Mutating an antibody Fv against a DUF427 domain-containing protein

Target, a DUF427 domain-containing protein: MKAIWNNQIVAESANTIIIENNHYFPPESINPTYFKDSDTTSTCHWKGTANYKTIVVDGVANEDAAWYYANPSALAKGIAGYYAFWKGVKIES

Starting antibody Fv: VH: QVQLVQSGAEVKKPGASVKVSCKASGYLFRSFPIHWVRQAPGQGLEWMGYIVPIFDKTKYNEKFRGKATMTSDTSASTAYMELSSLRSDDTAVYYCARESSPDHALQYWGQGTTVTVSS VL: DIVMTQSPSTLSASVGDRVTITCKASQDIDDDLAWYQQKPGKAPKLLISDASSLESGVPSRFSGSGSGTEFTLTISSLQPDDFATYFCQQSYDDAFTFGQGTKLEIK

The two are predicted to dock like this:
């Protein structure tokens, strides 16, 4: 699976986990040069609190386009540190 | 399309057990939580808990801890709920429902399974 | 548990009326509220999620509003098909709860 923003692969893995129709990419599968910190969080009742990253490729930013669970709830420990994408980030094989 | 099809109606005696099935189709079964909701005759909806099939993890409403056991079989795309030590006040319609994302509402519902416990 | 209280318990109205059903939460639940319609002998049907987001295929005469502790479901022009019981439900915490229901009867 590949995650693509502004024609660049920002994450690639054969070992994504699909939860709620989202591909969760292992933490080692991202290209960290494209990711910027964000203060945005959200909460899922069973996964816990998600942190967000902004994706920037060639100066084109997609604010909060990636989320991950640094410290998920007990039920979601299997995706700790995994990244999922939204806001027009293309997911393809 | 997404569909949840439950097992048929059951009539049981007090003290027996019943196992209700919920067969899912039209989506990746392990990918979403499956909830169980009951409705006693003439009453409202009561949330019982959910299972997350991909991690084989459950959350119970504390009222039903020890009464209900939720399981799943990913190879059969089927969730199960077993009720033990049945009493007459366990008479209800039992629904399975699939959670939506990202809003976590109960978007898809099974048709319901009527369990009648004869006094 | 978060207690969800609906009012009224029963509502009688005529075709064409504007009706409003209220749901109150015992604590702040942000907008983590859903509305369901249930007809006799049928499973509940999701109408609205996140307090105000209309589910696909639900008629535009249905709308939801509110946040925090007070929420409303509005039917702008009641149709015969709207005779049902309506439930609110919170998903804010990991122990979901429903309101007791509002039975909408057509005069």
């Amino acid at each position: 699976m590949k995650a693509i923003w502004n024609n660049q692969i920002v994450a690639e893995s054969a070992n994504t986990i699909i939860i709620e129709n989202n591909h969760y990419f292992p933490p080692e599968s991202i290209n960290p040069t494209y990711f910027k910190d964000s203060d945005t969080t959200s909460t899922c009742h069973w996964k816990g609190t998600a942190n967000y990253k902004t994706i920037v490729v060639d100066g084109v930013a997609n604010e909060d386009a990636a989320w991950y669970y640094a410290n998920p709830s007990a039920l979601a420990k299997g995706i700790a540190g995994y990244y999922a994408f939204w806001k027009g980030v293309k997911i393809e094989s | 399309q997404v569909q949840l099809v439950q097992s048929g109606a059951e009539v049981k005696k007090p003290g027996a057990s019943v196992k209700v099935s919920c067969k899912a189709s039209g989506y990746l079964f392990r990918s979403f939580p499956i909830h169980w909701v009951r409705q006693a005759p003439g009453q409202g909806l009561e949330w019982m808990g959910y299972i997350v099939p991909i991690f084989d993890k459950t959350k119970y409403n504390e009222k039903f801890r020890g009464k209900a056991t939720m399981t799943s079989d990913t190879s059969a795309s089927t969730a199960y709920m077993e009720l033990s030590s049945l009493r007459s006040d366990d008479t209800a319609v039992y629904y399975c429902a699939r959670e939506s994302s990202p809003d976590h509402a109960l978007q898809y519902w099974g048709q319901g399974t009527t369990v009648t416990v004869s006094s | 548990d978060i207690v969800m209280t609906q009012s009224p318990s029963t509502l009688s109205a005529s075709v064409g009326d504007r009706v409003t059903i209220t749901c109150k939460a015992s604590q702040d639940i942000d907008d983590d509220l859903a509305w369901y319609q249930q007809k006799p002998g049928k499973a509940p049907k999701l109408l609205i999620s996140d307090a105000s987001s209309l589910e696909s295929g639900v008629p535009s005469r249905f709308s939801g509003s509110g946040s925090g502790t007070e929420f409303t479901l509005t039917i702008s022009s009641l149709q015969p098909d709207d005779f049902a019981t309506y439930f609110c439900q919170q998903s804010y915490d990991d122990a979901f709860t429903f309101g007791q229901g509002t039975k909408l009867e057509i005069k």

The site included target Ile18 and Ile19 on a strand, the adjoining loop residues Glu20 and Asn21, and loops bearing His45, Trp46 and Leu75. The heavy-chain CDRs made most of the contacts, while light-chain CDR-L3 reached target His45. Numbering is sequential along each chain. All structures and binding outcomes here were computed, not measured.

1. The heavy-chain mutation S31K, in CDR-H1, was expected to give a far weaker binder than the starting design. Ser31 had rested against target Ile18 and Ile19, with a backbone hydrogen bond to target Glu20. The variant could not be placed reliably, so poor accommodation of the long, charged lysine is only an inference.

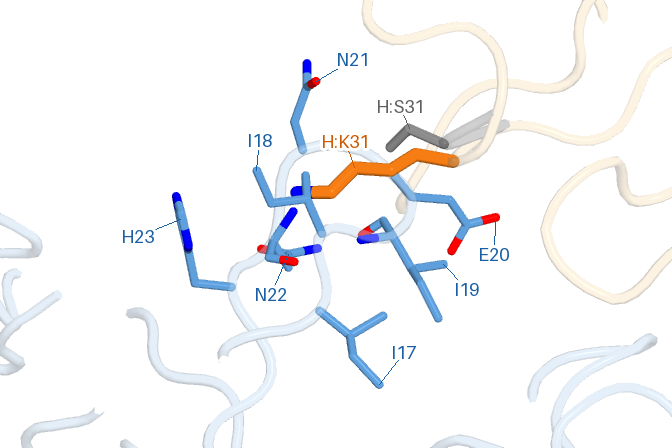
Heavy-chain S31K overlaid on the earlier pose, with the old side chain gray, the new one orange and target Ile17 through His23 blue. In every panel, a dashed line is a polar contact in that particular model; some don't hold up in repeat predictions, and the text doesn't count them.

2. Heavy-chain R30T and P53I together gave a predicted stronger binder, which became the current lead. Neither position touched the target consistently, before or after. Heavy-chain Phe55 lost contact with target Trp46, and light-chain Asp94 with target His45. The contacts did not explain the gain, and neither mutation was tested alone.

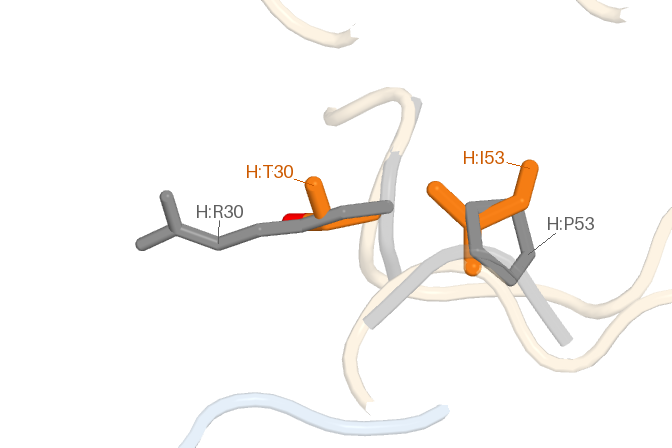
Heavy-chain R30T and P53I, with no target residue near enough to draw.

3. With heavy-chain E99N and light-chain F96L, a far weaker binder was expected. Glu99 had packed against and hydrogen-bonded to target His45, despite lying near the like charge of target Glu20. Asn99 bonded to Glu20 instead, and Leu96 only grazed the histidine that Phe96 had supported. Loosening the hold on His45 probably outweighed any relief of repulsion.

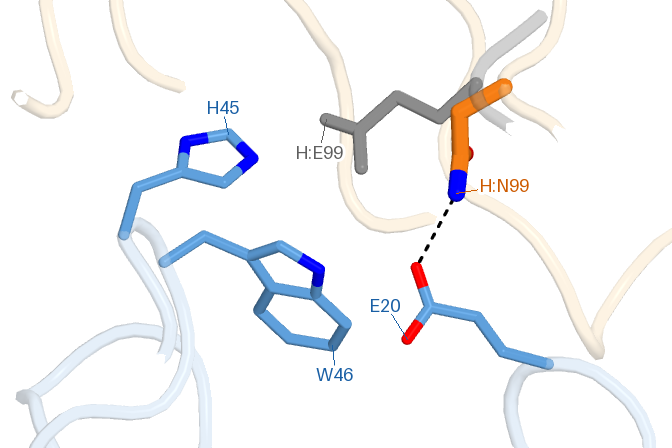
Heavy-chain E99N with target Glu20, His45 and Trp46.

4. Heavy-chain L28P and T58K produced a predicted weaker binder. Leu28 had covered target Ile18, whereas proline only brushed target Asn21. Position 58 stayed at the fringe of target Leu75. The lost hydrophobic contact was the likelier cause, although the round did not separate the mutations.

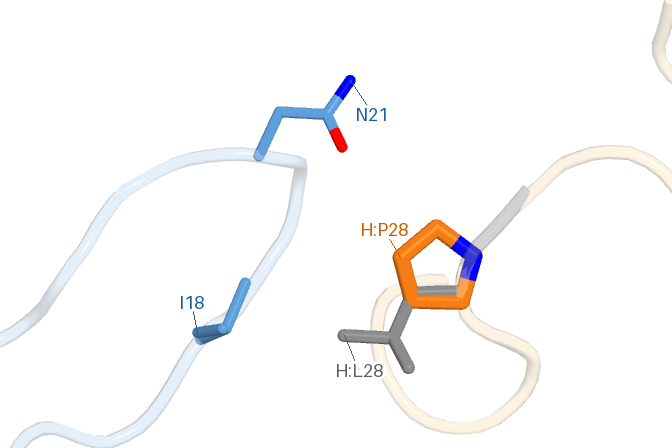
Heavy-chain L28P with target Ile18 and Asn21.

5. Light-chain Y92R left expected binding about the same, and the current lead was kept. Both tyrosine and arginine scarcely reached target His45, suggesting that this CDR-L3 side chain contributed little to the interface.

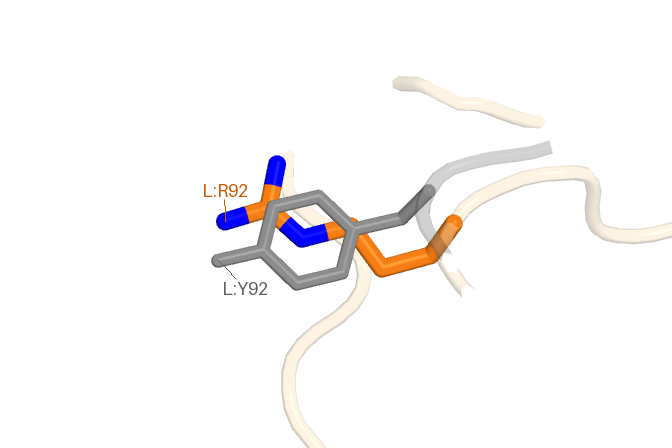
Light-chain Y92R, with no target residue within drawing range.

6. Heavy-chain Y50R, in CDR-H2, was expected to make a weaker binder. Tyrosine had lain against target His45, Trp46 and Leu75, all of which arginine merely skimmed. Heavy-chain Val52 and Lys59 gained contact with Leu75, but heavy-chain Glu99 and Ser101 lost packing on target His45 and Glu20, respectively. A broad aromatic ring apparently suited this largely nonpolar patch better than a flexible, charged chain.

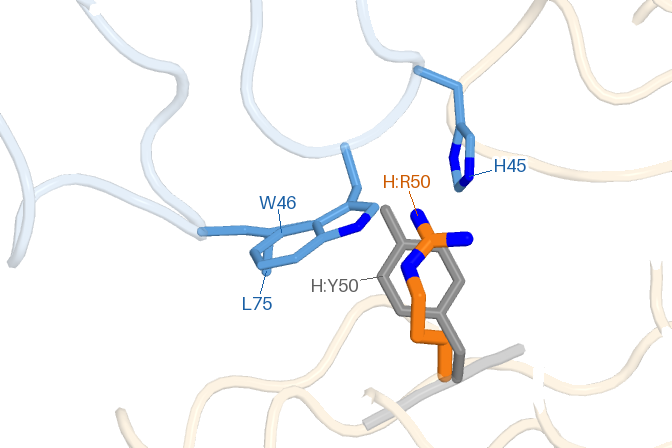
Heavy-chain Y50R with target His45, Trp46 and Leu75.

7. Heavy-chain K57L, also in CDR-H2, yielded a predicted stronger binder and was carried forward. Both side chains packed against target Leu75, but leucine plausibly offered a better hydrophobic partner without bringing a charge. Heavy-chain Val52 now met Leu75 too, and light-chain Asp94 recovered its packing and hydrogen bond with target His45.

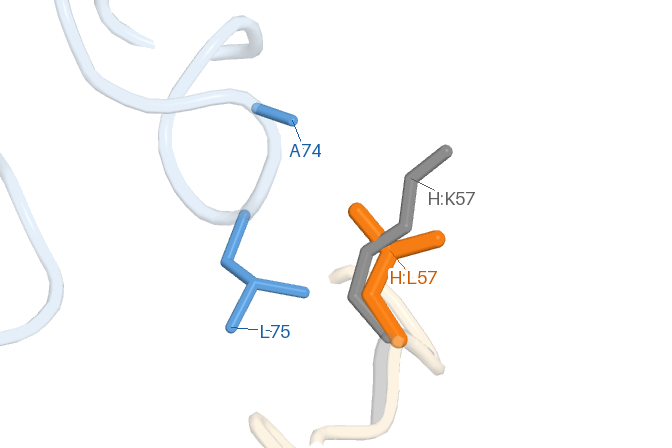
Heavy-chain K57L with target Ala74 and Leu75.

8. A far stronger binder was expected from heavy-chain P33L, which entered the current lead. This CDR-H1 position lay against target Trp46 before and after, so no new partner accounted for the gain. Leucine may have covered the indole ring more fully, or removing proline may have let the backbone settle better.

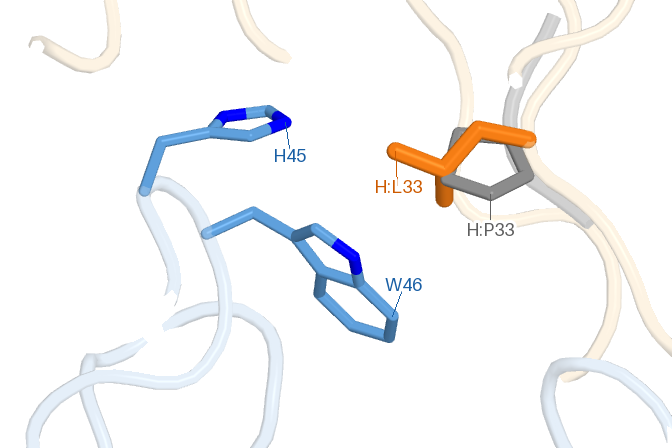
Heavy-chain P33L with target His45 and Trp46.

9. Heavy-chain H104S, in CDR-H3, made little difference to predicted binding and was not retained. His104 had leaned on target His45, which the shorter serine hardly reached. This particular contact therefore seemed dispensable.

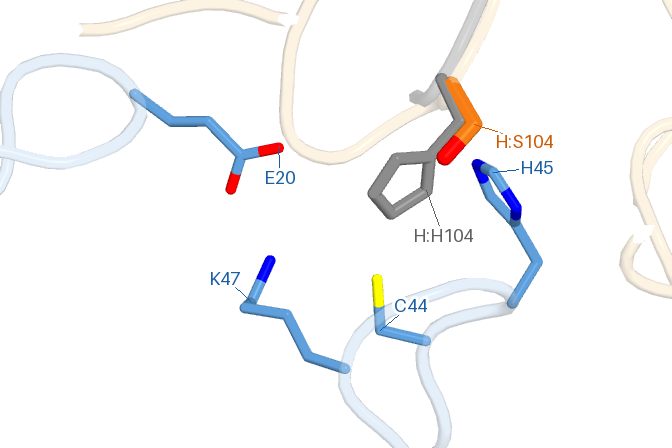
Heavy-chain H104S with target Glu20, Cys44, His45 and Lys47.

10. The heavy-chain I54M variant was expected to bind about as well as the current lead and was set aside. Methionine kept isoleucine's contact with target Ile19 and extended to target Ile17, while heavy-chain Ser31 gained packing against target Ile18. The cost of ordering a more flexible side chain may have offset the added contact.

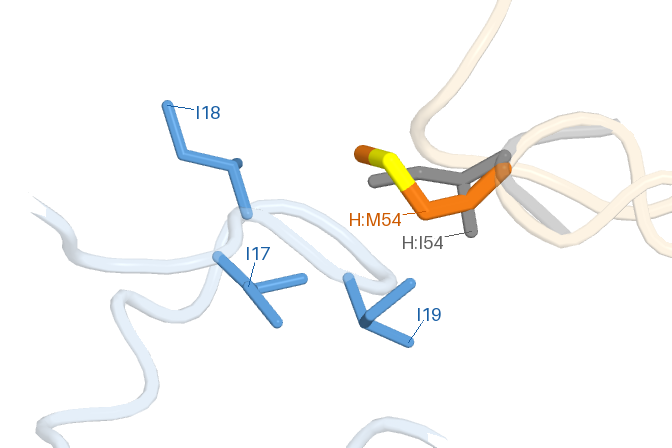
Heavy-chain I54M with target Ile17, Ile18 and Ile19.

11. Heavy-chain S31Y gave a predicted weaker binder. In the current lead, Ser31 made side-chain hydrogen bonds to the backbone of target Glu20 and Asn21, besides its backbone bond to Glu20. Tyrosine kept only that last bond and settled against target Ile18, which heavy-chain Leu28 no longer covered. The ring may have displaced a useful neighbor.

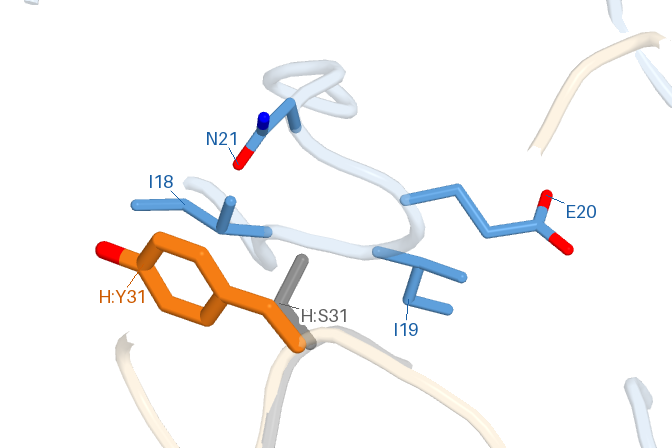
Heavy-chain S31Y with target Ile18 through Asn21.

12. Combining heavy-chain F32L and S101T was expected to produce a far weaker binder. Phe32 had lain across target Glu20 and Asn21, but leucine made no lasting contact; position 101 still met Glu20. Heavy-chain Ser31 lost its side-chain hydrogen bonds, although it gained packing on target Ile18, as heavy-chain Leu33 did on Glu20. Losing the aromatic ring was a plausible cause, but was not tested alone.

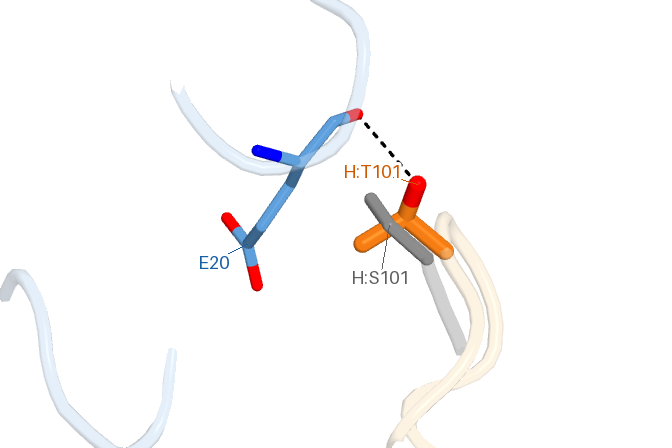
Heavy-chain S101T with target Glu20.

13. Heavy-chain S31Q with Y50N also gave a far weaker binder in the prediction. Gln31 reached target Ile18 but lost the side-chain bond to target Glu20. Asn50 left target Trp46 and only grazed target His45 and Leu75. Heavy-chain Leu28 also let go of Ile18, and light-chain Asp94 of His45. With both parts of the site disturbed, either mutation could have contributed.

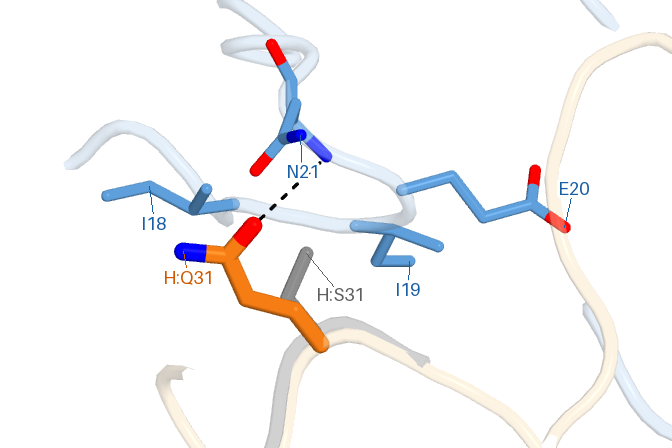
Heavy-chain S31Q with target Ile18 through Asn21.

14. With heavy-chain S31G, expected binding was essentially unchanged, and serine stayed. Glycine preserved the backbone bond to target Glu20 but had no hydroxyl for the other hydrogen bonds. This suggested that small size mattered more at position 31 than those extra bonds.

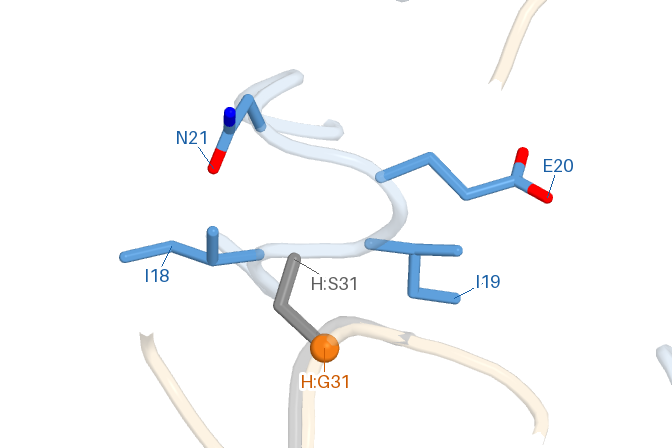
Heavy-chain S31G with target Ile18 through Asn21.

15. Heavy-chain L57W was expected to make a far weaker binder. Tryptophan still met target Leu75, but heavy-chain Val52 no longer did. Since leucine had also outperformed lysine, the position seemed to favor a hydrophobic side chain compact enough to share Leu75 with its neighbors.

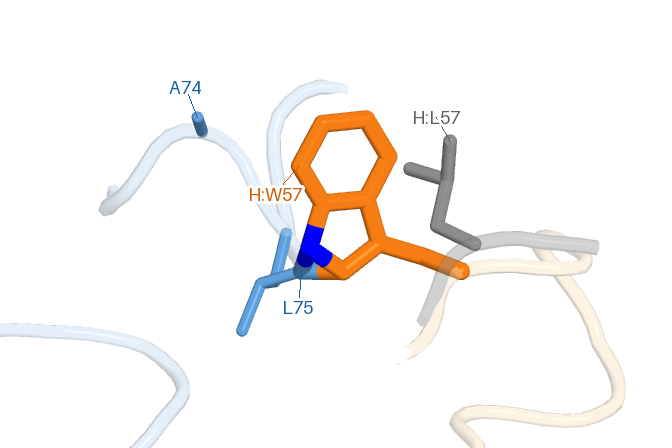
Heavy-chain L57W with target Ala74 and Leu75.

16. Heavy-chain S31E and F55Y together led to a predicted weaker binder. Like glutamine, Glu31 gained target Ile18 and lost the side-chain bond to target Glu20. Tyr55 kept phenylalanine's contact with target Gly78 but lost target Ile19. Bulk or charge at 31, or an added hydroxyl at a nonpolar contact, could each have been responsible.

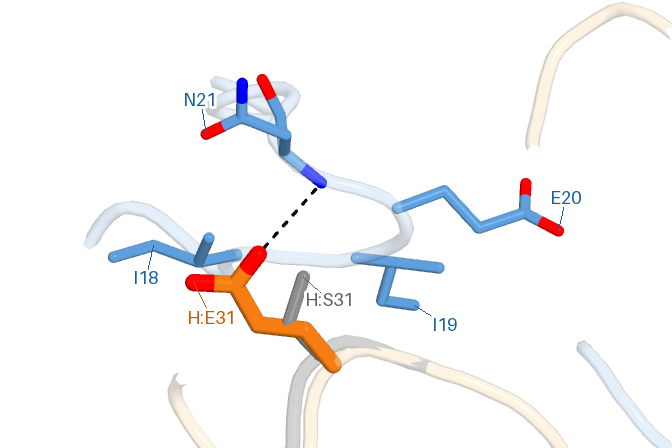
Heavy-chain S31E with target Ile18 through Asn21.

The best design emerged from round 8, carrying heavy-chain R30T, P33L, P53I and K57L. Its interface was modelled with confidence, and it was expected to be a far stronger binder than the start.

Final design: VH: QVQLVQSGAEVKKPGASVKVSCKASGYLFTSFLIHWVRQAPGQGLEWMGYIVIIFDLTKYNEKFRGKATMTSDTSASTAYMELSSLRSDDTAVYYCARESSPDHALQYWGQGTTVTVSS VL: DIVMTQSPSTLSASVGDRVTITCKASQDIDDDLAWYQQKPGKAPKLLISDASSLESGVPSRFSGSGSGTEFTLTISSLQPDDFATYFCQQSYDDAFTFGQGTKLEIK

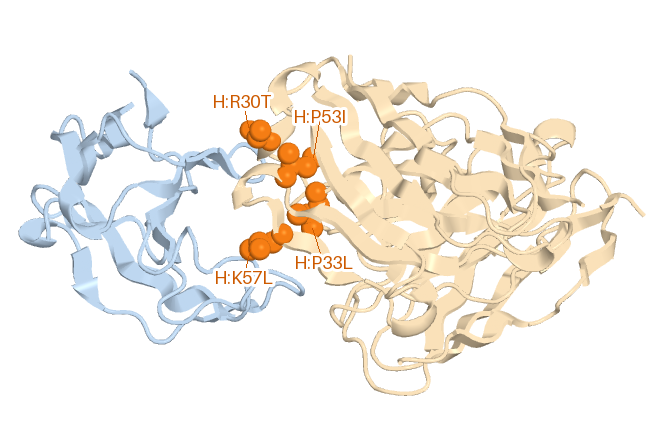
The final complex, with the target pale blue, the binder pale orange and side chains changed from the start as orange spheres.

Against this target, the predictions favored well-fitted hydrophobic cover: heavy-chain Leu33 on target Trp46, heavy-chain Leu57 beside Val52 on target Leu75, and aromatic heavy-chain Tyr50 spanning both target residues and His45. Along the strand, they favored keeping nonpolar heavy-chain residues at 28, 54 and 55 against target Ile18 and Ile19.

At target Glu20 and Asn21, the preferred pattern was serine or glycine at heavy-chain 31, followed by Phe32. Target His45 was best held by heavy-chain Glu99 with light-chain Asp94 and Phe96. The evidence for binder positions 28, 32, 55, 96 and 99 came from paired mutations, and Asp94 was never varied. The predictions argued against large side chains at heavy-chain 31, trading the ring at heavy-chain 50 for a charged or small polar group, and lysine or tryptophan at heavy-chain 57.